A helical surface crowded with charged and polar side chains poses a hard chemical problem: a binder has to find enough nonpolar area to bury while compensating the polar groups that it takes out of water. The site considered here, on a tRNA-specific adenosine deaminase from a Marinimicrobia bacterium, was such a surface, with a few aromatic and aliphatic residues among lysines, carboxylates and amides.

Target sequence: MDNKEKWMQYALKEAEKALKDDEVPIGAIVVKDDKIIGRGFNKTESLNDCTAHAEVIAITSAANSLEDWRLNDSSMYVTKEPCLMCFGAVINSRISKLYYGLKDPSNGFSAIVNSKKYNCKHLKLVESGILEFDCKYIIQNFFKNKRTKSIK

Starting sequence of the 72-residue minibinder: QSAEEEEAEFQKEFNAMYKQMAKEVLQEILDAGKLTPAQVKAREAAVDKGDNYPELAVLMDEIRAIAKDLMQ

The two are predicted to dock like this:
């Protein structure tokens, strides 16, 4: 099993936790030295907090674990392309590598930021498509079920 | 709990989630008429027998290939 796929499996399990709360199923982890140091899943509705995205929660969790806001030499795995806010949080945290599953051309950071031209001192790699089908399916199924409940 | 025990427990939980996802996709394949009911039932049985990620991943790859046109 590819190591990137292993880590994305952990992010997908975080996304499943959001499903249990009837939240958009997005999950994230932060990995450093082959260990998960932070975890998060979408809690926007449950916390009444528009910033309570999986990525921000995972970054906060990781910073608490290290007792340091600087997440140098760590990697984030998140099931969906970060929005502009969350991409900014990744940059500010000094995370070295960002991996995501499902692209989001409408609301993802790439709609506004060209990451190949954006000079971020600490972010050395951005890669998409890890377990993309699975990341896409869990989100599509969530919205499909929402539409069904709304009609009934 | 050792790191090895934590990994094994995680994999068990992930496989359970993955089996459920596979069956949901197979239902969509059936509804779309991409496979016959017998073909879907056989694949559901194979999914239930999958006990670890490598074996289940091979089954999911087949299911994904059949379902590719159904994902918009």
């Amino acid at each position: 099993m590819d190591n990137k796929e292993k880590w994305m499996q952990y992010a997908l399990k975080e996304a499943e936790k959001a499903l249990k709360d009837d939240e958009v199923p997005i999950g994230a982890i932060v990995v450093k030295d082959d260990k998960i140091i932070g975890r998060g899943f979408n809690k926007t509705e449950s916390l009444n907090d528009c910033t309570a995205h999986a990525e921000v929660i995972a970054i906060t969790s990781a910073a608490n674990s290290l007792e340091d806001w600087r997440l140098n030499d760590s990697s984030m795995y998140v099931t969906k392309e970060p929005c502009l806010m969350c991409f900014g949080a990744v940059i500010n945290s000094r995370i070295s590598k960002l991996y995501y599953g499902l692209k989001d051309p409408s609301n993802g950071f790439s709609a506004i930021v060209n990451s190949k031209k954006y000079n971020c001192k600490h972010l050395k790699l951005v890669e998409s498509g890890i377990l993309e089908f699975d990341c896409k399916y869990i989100i599509q199924n969530f919205f499909k079920n929402k539409r069904t409940k709304s009609i009934k | 709990q050792s790191a090895e025990e934590e990994e094994a427990e995680f994999q068990k939980e992930f496989n359970a989630m993955y089996k459920q996802m596979a069956k949901e996709v197979l239902q969509e394949i059936l509804d779309a008429g991409k496979l016959t009911p017998a073909q879907v039932k056989a694949r559901e049985a194979a999914v239930d027998k999958g006990d670890n990620y490598p074996e289940l991943a091979v089954l999911m790859d087949e299911i994904r290939a059949i379902a590719k046109d159904l994902m918009q």

However reasonable they may seem, the structures and binding effects described here were all computed, and none was measured. Each variant carried one mutation in the binder and was compared with the reference, meaning the best design up to that point, initially the starting sequence.

F10Q, in helix 1 of the binder, underperformed the reference by a wide margin in silico. The phenylalanine had rested against target residues Q9, Y10 and K13, and with glutamine the binder could not be placed reliably. A flexible amide was probably a poor substitute for a ring covering the nonpolar parts of three residues.

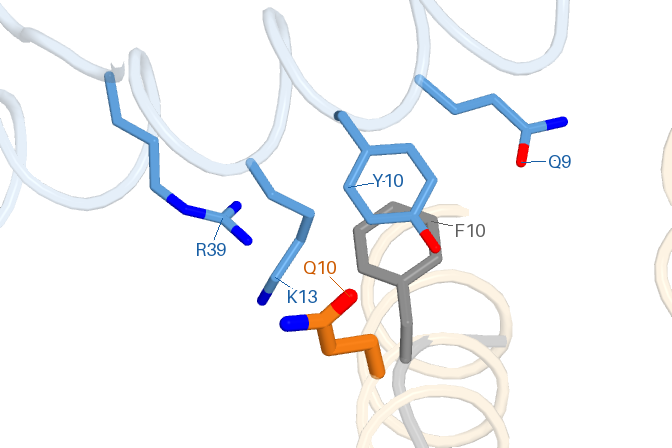
F10Q laid onto the earlier design's pose, with the old side chain in gray, the new one in orange and target residues Q9, Y10, K13 and R39 in blue. Here and below, any dashes link polar atoms that lie close in one sampled model; only those that persist from model to model count as bonds in the text.

E24S, further along helix 1, outperformed the reference in silico. Glutamate had packed against the target's Y137 and hydrogen bonded to it. Serine kept both interactions and added a backbone hydrogen bond, while the binder's E28 gained packing against the same tyrosine. The smaller side chain may have let the helix settle closer to the ring. This variant became the reference.

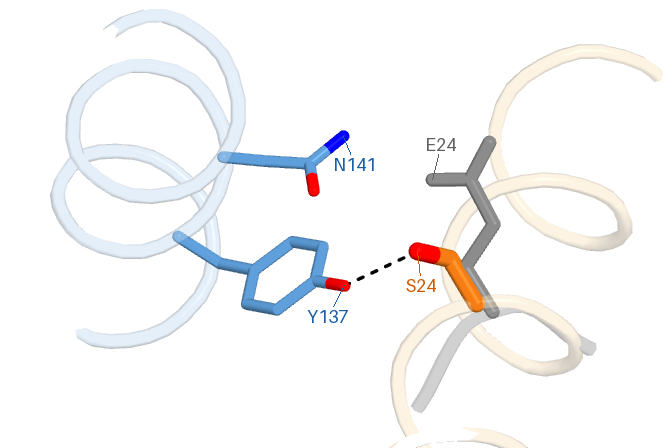
E24S beside target residues Y137 and N141.

Y53H, in helix 3, roughly matched the reference in silico and was not kept. Tyrosine had lain against the target's M1 and Q9, whereas histidine made no persistent contact. Those particular contacts apparently contributed little in this design.

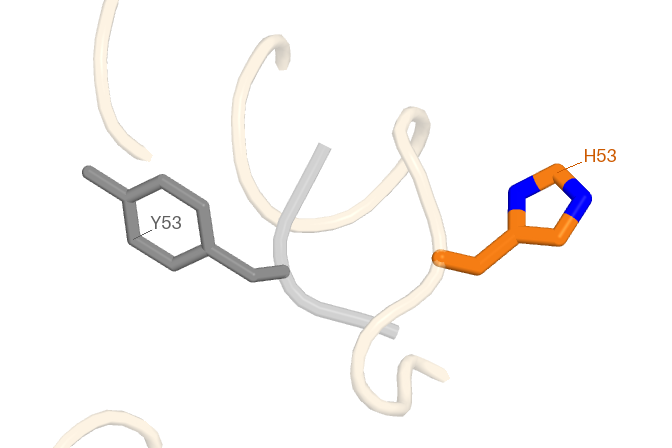
Y53H, with the old binder laid onto the new pose and no target residue near enough to be drawn.

With S24Y, the design underperformed badly in silico. The new tyrosine touched the target's Y137 and N141, but both of serine's hydrogen bonds to Y137 disappeared, as did the one from the binder's E28. Taken with glutamate and serine, this suggested that bulk at position 24 interfered with the polar contacts around Y137.

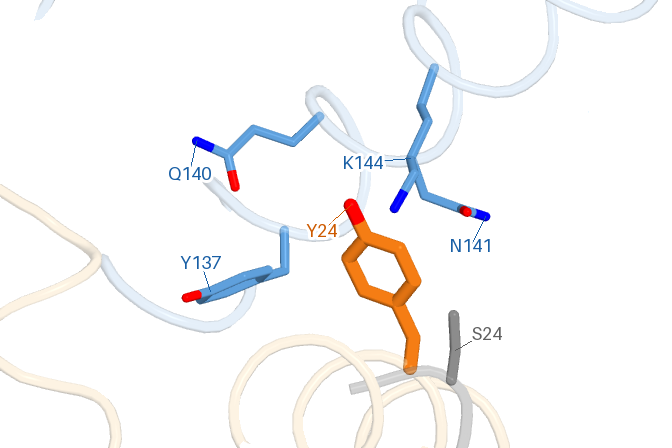
S24Y with target residues Y137, Q140, N141 and K144.

The helix 1 mutation E28V underperformed in silico. Glutamate had hydrogen bonded to and packed against the target's Y137 and formed a salt bridge with its K144; valine only grazed K144. The likely cost was the carboxylate, since a hydrocarbon side chain can neither accept a hydrogen bond nor balance a charge.

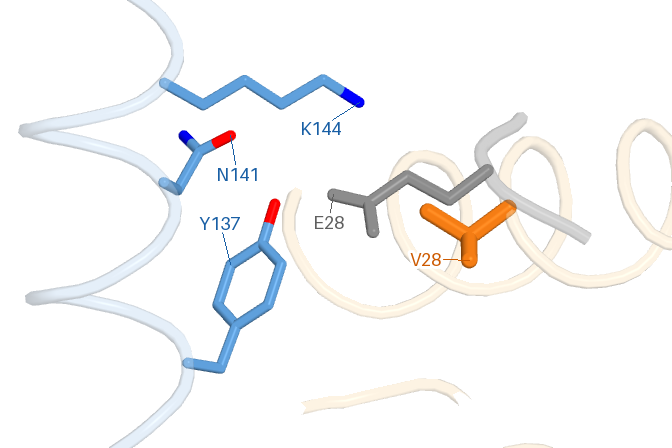
E28V near target residues Y137, N141 and K144.

R64I, in helix 3, gave a variant that greatly underperformed in silico. Arginine had laid its long side chain against the target's F133 and paired its charge with D134. No trustworthy pose emerged for the isoleucine variant, so its contacts could not be read, but a short, branched, nonpolar residue would have had little to offer the aspartate.

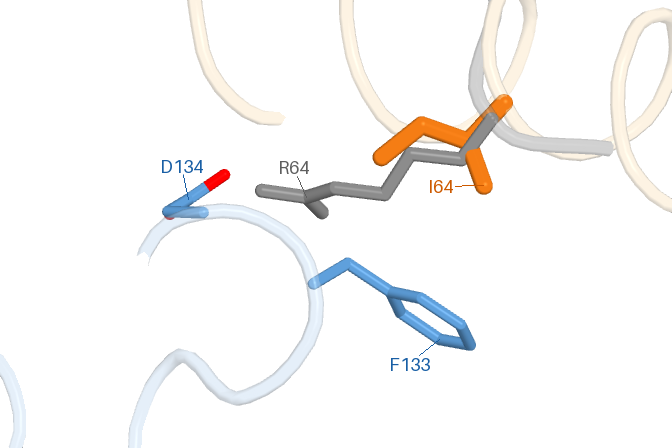
R64I with target residues F133 and D134.

E28D outperformed the reference in silico and was carried forward with E24S. Aspartate gave up glutamate's packing against the target's Y137 but retained the hydrogen bond to it and the salt bridge with K144. Elsewhere, the binder's M71 gained contact with the target's Q140. Set beside valine, this implied that the acidic group mattered more than the packing, and that a shorter tether may have positioned it better.

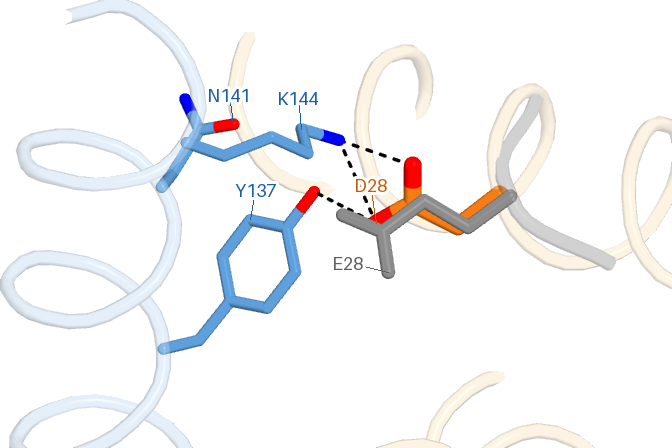
E28D near target residues Y137, N141 and K144.

The A67W variant, altered in helix 3, underperformed in silico. Alanine had touched only F133 of the target, while tryptophan spread over F133, K136, Y137 and Q140. In exchange, the binder's M71 lost its packing against F133 and K136 and its backbone hydrogen bond to K136. The indole seemed to compete with a residue one helical turn away, so its new contacts came at a neighbor's expense.

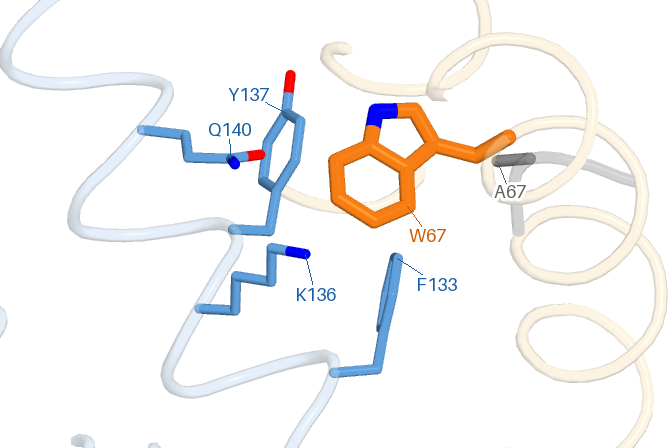
A67W among target residues F133, K136, Y137 and Q140.

R64Y outperformed the reference by a large margin in silico. Where arginine had packed against the target's F133 and formed a salt bridge with D134, tyrosine packed against both and hydrogen bonded to D134. The binder also gained a hydrogen bond from Q11 to the target's Q9 and a backbone hydrogen bond from L70 to the target's Q140. It lost the packing of M21 against target Y137 and of V25 against target F133, along with a hydrogen bond from Y53 to target Q9.

Arginine and tyrosine both combine a packing surface with a hydrogen bond donor, a group that isoleucine's side chain lacks. The rigid ring plausibly did this double job better, although the shifts elsewhere may have contributed. The reference now carried E24S, E28D and R64Y.

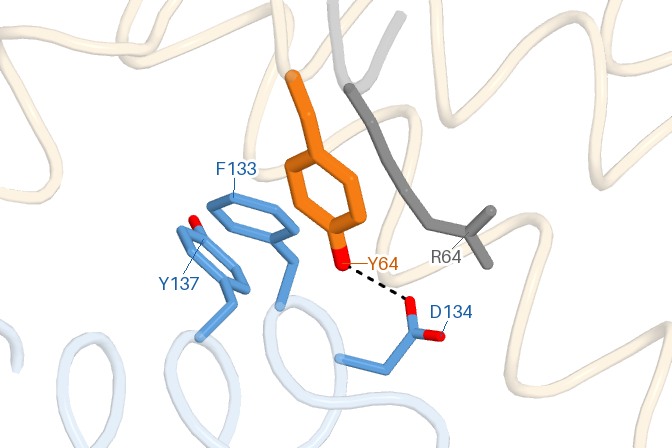
R64Y with target residues F133, D134 and Y137.

Q20R, in helix 1, performed about as well as the reference in silico and was left out. Glutamine had made no lasting contact. Arginine formed a salt bridge with the target's E16 but also approached its positively charged K13, so attraction and repulsion may have cancelled.

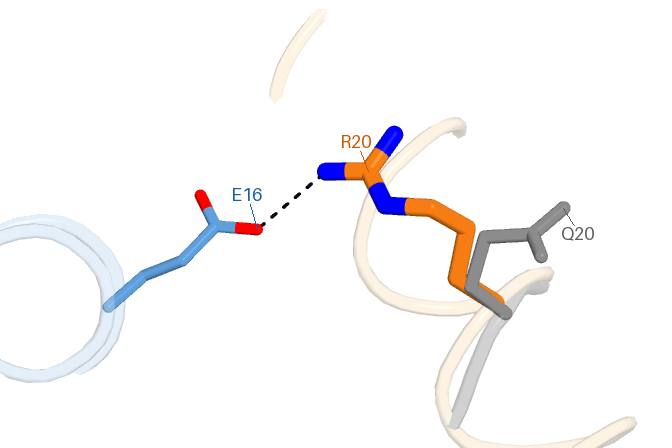
Q20R beside target residue E16.

E13D, also in helix 1, came out roughly level in silico, and glutamate stayed. Either acid only brushed the target's K13. The binder's S24 gained a hydrogen bond to the target's N141, while its L70 lost the backbone hydrogen bond to Q140, perhaps an even trade.

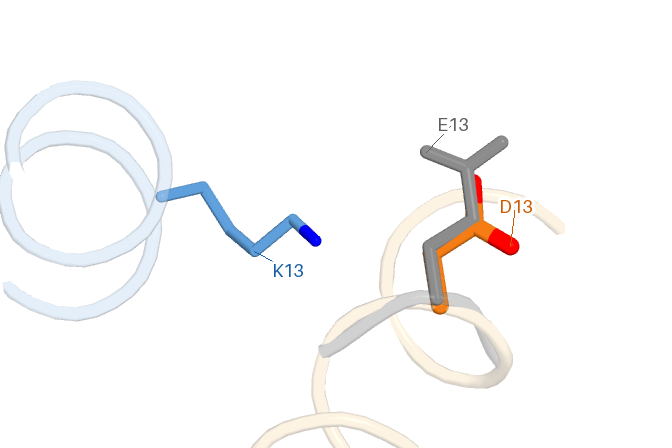
E13D beside target residue K13.

With Y53Q, the binder underperformed in silico. Glutamine touched the target's M1, just as tyrosine did in this reference, but the backbone hydrogen bond between binder L70 and target Q140 was lost. Histidine's earlier tolerance might point to a preference for a ring, though the local contacts did not explain the difference.

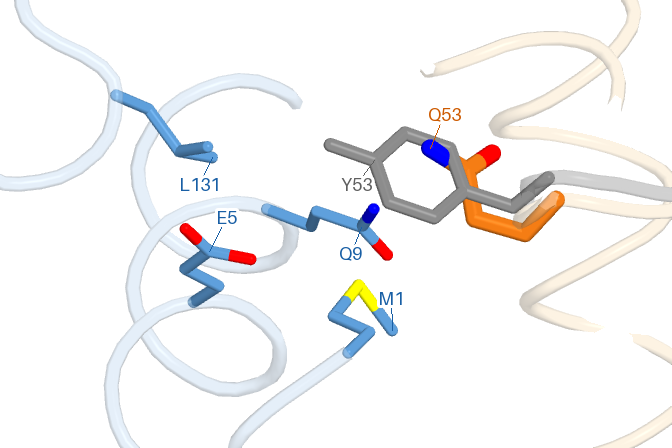
Y53Q with target residues M1, E5, Q9 and L131.

F10L heavily underperformed the reference in silico. Without phenylalanine against the target's Q9, Y10 and K13, the model again gave no dependable pose. Since leucine and glutamine both fared so poorly, hydrophobicity alone appeared insufficient, and the size and flat face of the ring probably mattered.

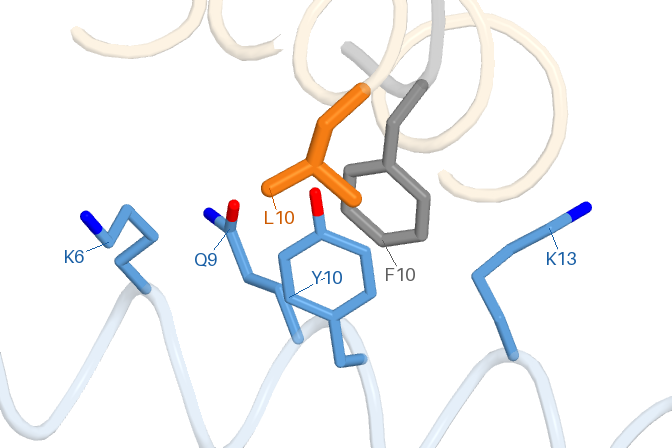
F10L with target residues K6, Q9, Y10 and K13.

M21W, in helix 1, underperformed in silico. Methionine had contacted the target's D134, and tryptophan reached L12, Y137 and I138 as well. However, the binder's S24 lost its packing and backbone hydrogen bond with Y137, and D28 lost its hydrogen bond to that tyrosine. As with S24Y, added bulk seemed to disturb interactions worth more than the extra surface it covered.

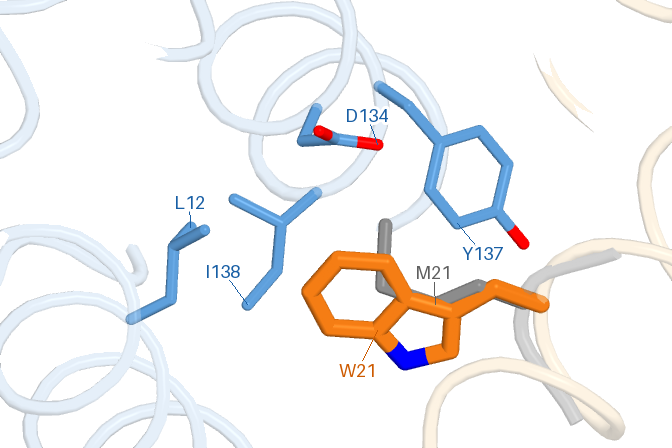
M21W among target residues L12, D134, Y137 and I138.

D61K, a charge reversal in helix 3, made little difference in silico and was not retained. Neither aspartate nor lysine engaged the target consistently, which probably explained the indifference to charge.

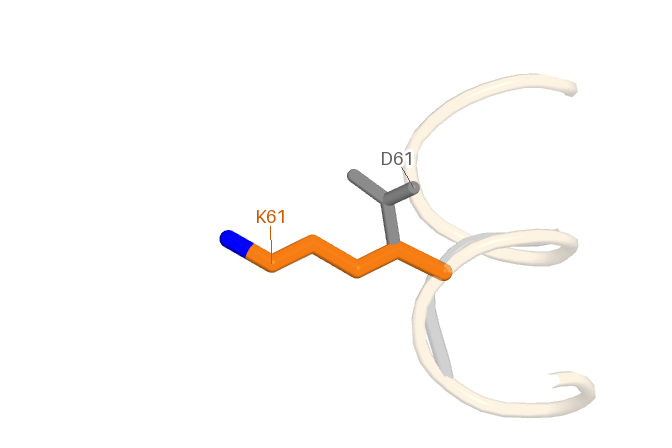
D61K, with no target residue close enough to be drawn.

The E13L variant underperformed sharply in silico. Leucine, like glutamate, made only glancing contact with the target's K13, and the changes lay elsewhere. The binder lost a hydrogen bond from S24 to Y137, the backbone bond from L70 to Q140 and the packing of M71 against K136; it gained packing of Y53 against Q9 and a backbone bond from M71 to Q140. Because aspartate had been tolerated, a negative charge near K13 may have been useful, but so faint a contact did not account for the size of the drop.

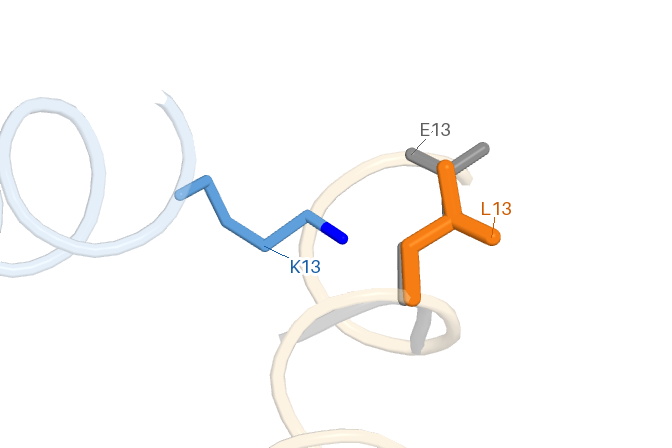
E13L beside target residue K13.

M60V, in helix 3, underperformed by a wide margin in silico. Methionine had just reached the target's D134, and valine made no stable contact. The binder's S24 and L70 lost their backbone hydrogen bonds to target Y137 and Q140, while its M21 gained contact with target I138. Valine is shorter and less favorable in a helix, so it may have altered the binder's own packing, an effect that interface contacts could not establish.

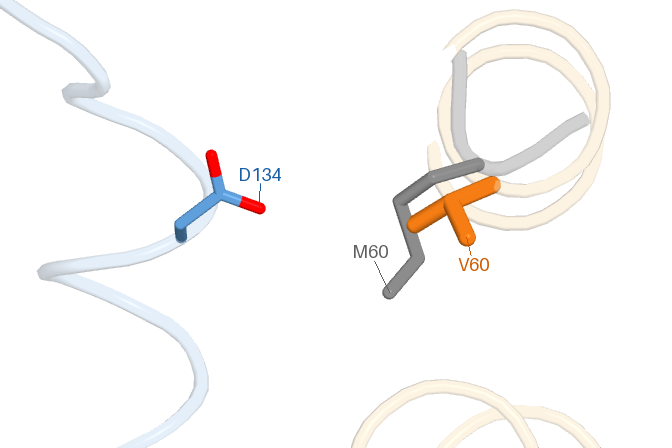
M60V near target residue D134.

The best design of the series combined E24S, E28D and R64Y. It far outperformed the starting design in silico, and its interface was predicted with confidence.

Final sequence: QSAEEEEAEFQKEFNAMYKQMAKSVLQDILDAGKLTPAQVKAREAAVDKGDNYPELAVLMDEIYAIAKDLMQ

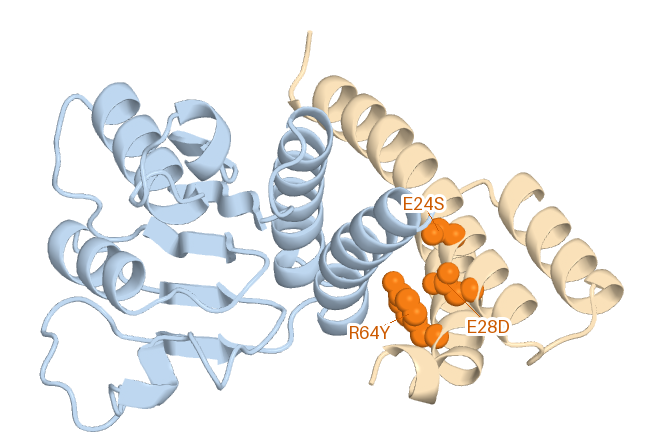
The whole final complex, with the target in pale blue, the binder in pale orange and the side chains changed by E24S, E28D and R64Y as orange spheres.

The predictions favored a binder that covered two helical patches of this target. On the first, binder F10, F14 and M17 packed across the target's stretch from Q9 to E16, flanked by a salt bridge from E7 to target K6 and a hydrogen bond from Q11 to target Q9. Of these binder positions only 10 was varied, and it favored phenylalanine strongly over both replacements.

On the second patch, the predictions favored a tyrosine at binder position 64, able to cover target F133 and hydrogen bond to D134, which binder Y18 and M21 also contacted. Around target Y137 they preferred a small hydrogen bonding residue at 24 and a short acid at 28 that also paired with target K144. Binder V25, L70 and M71 completed this surface. At the margins, they favored keeping an acid at 13, methionine at 60 and, less certainly, a ring at 53, while positive charge at 20 or 61 brought no clear gain.

The changes to avoid, by these predictions, were losing the ring at 10, putting aliphatic residues in place of the polar groups at 13, 28 or 64, and adding large aromatics at 21, 24 or 67, where new contacts displaced those the binder already made.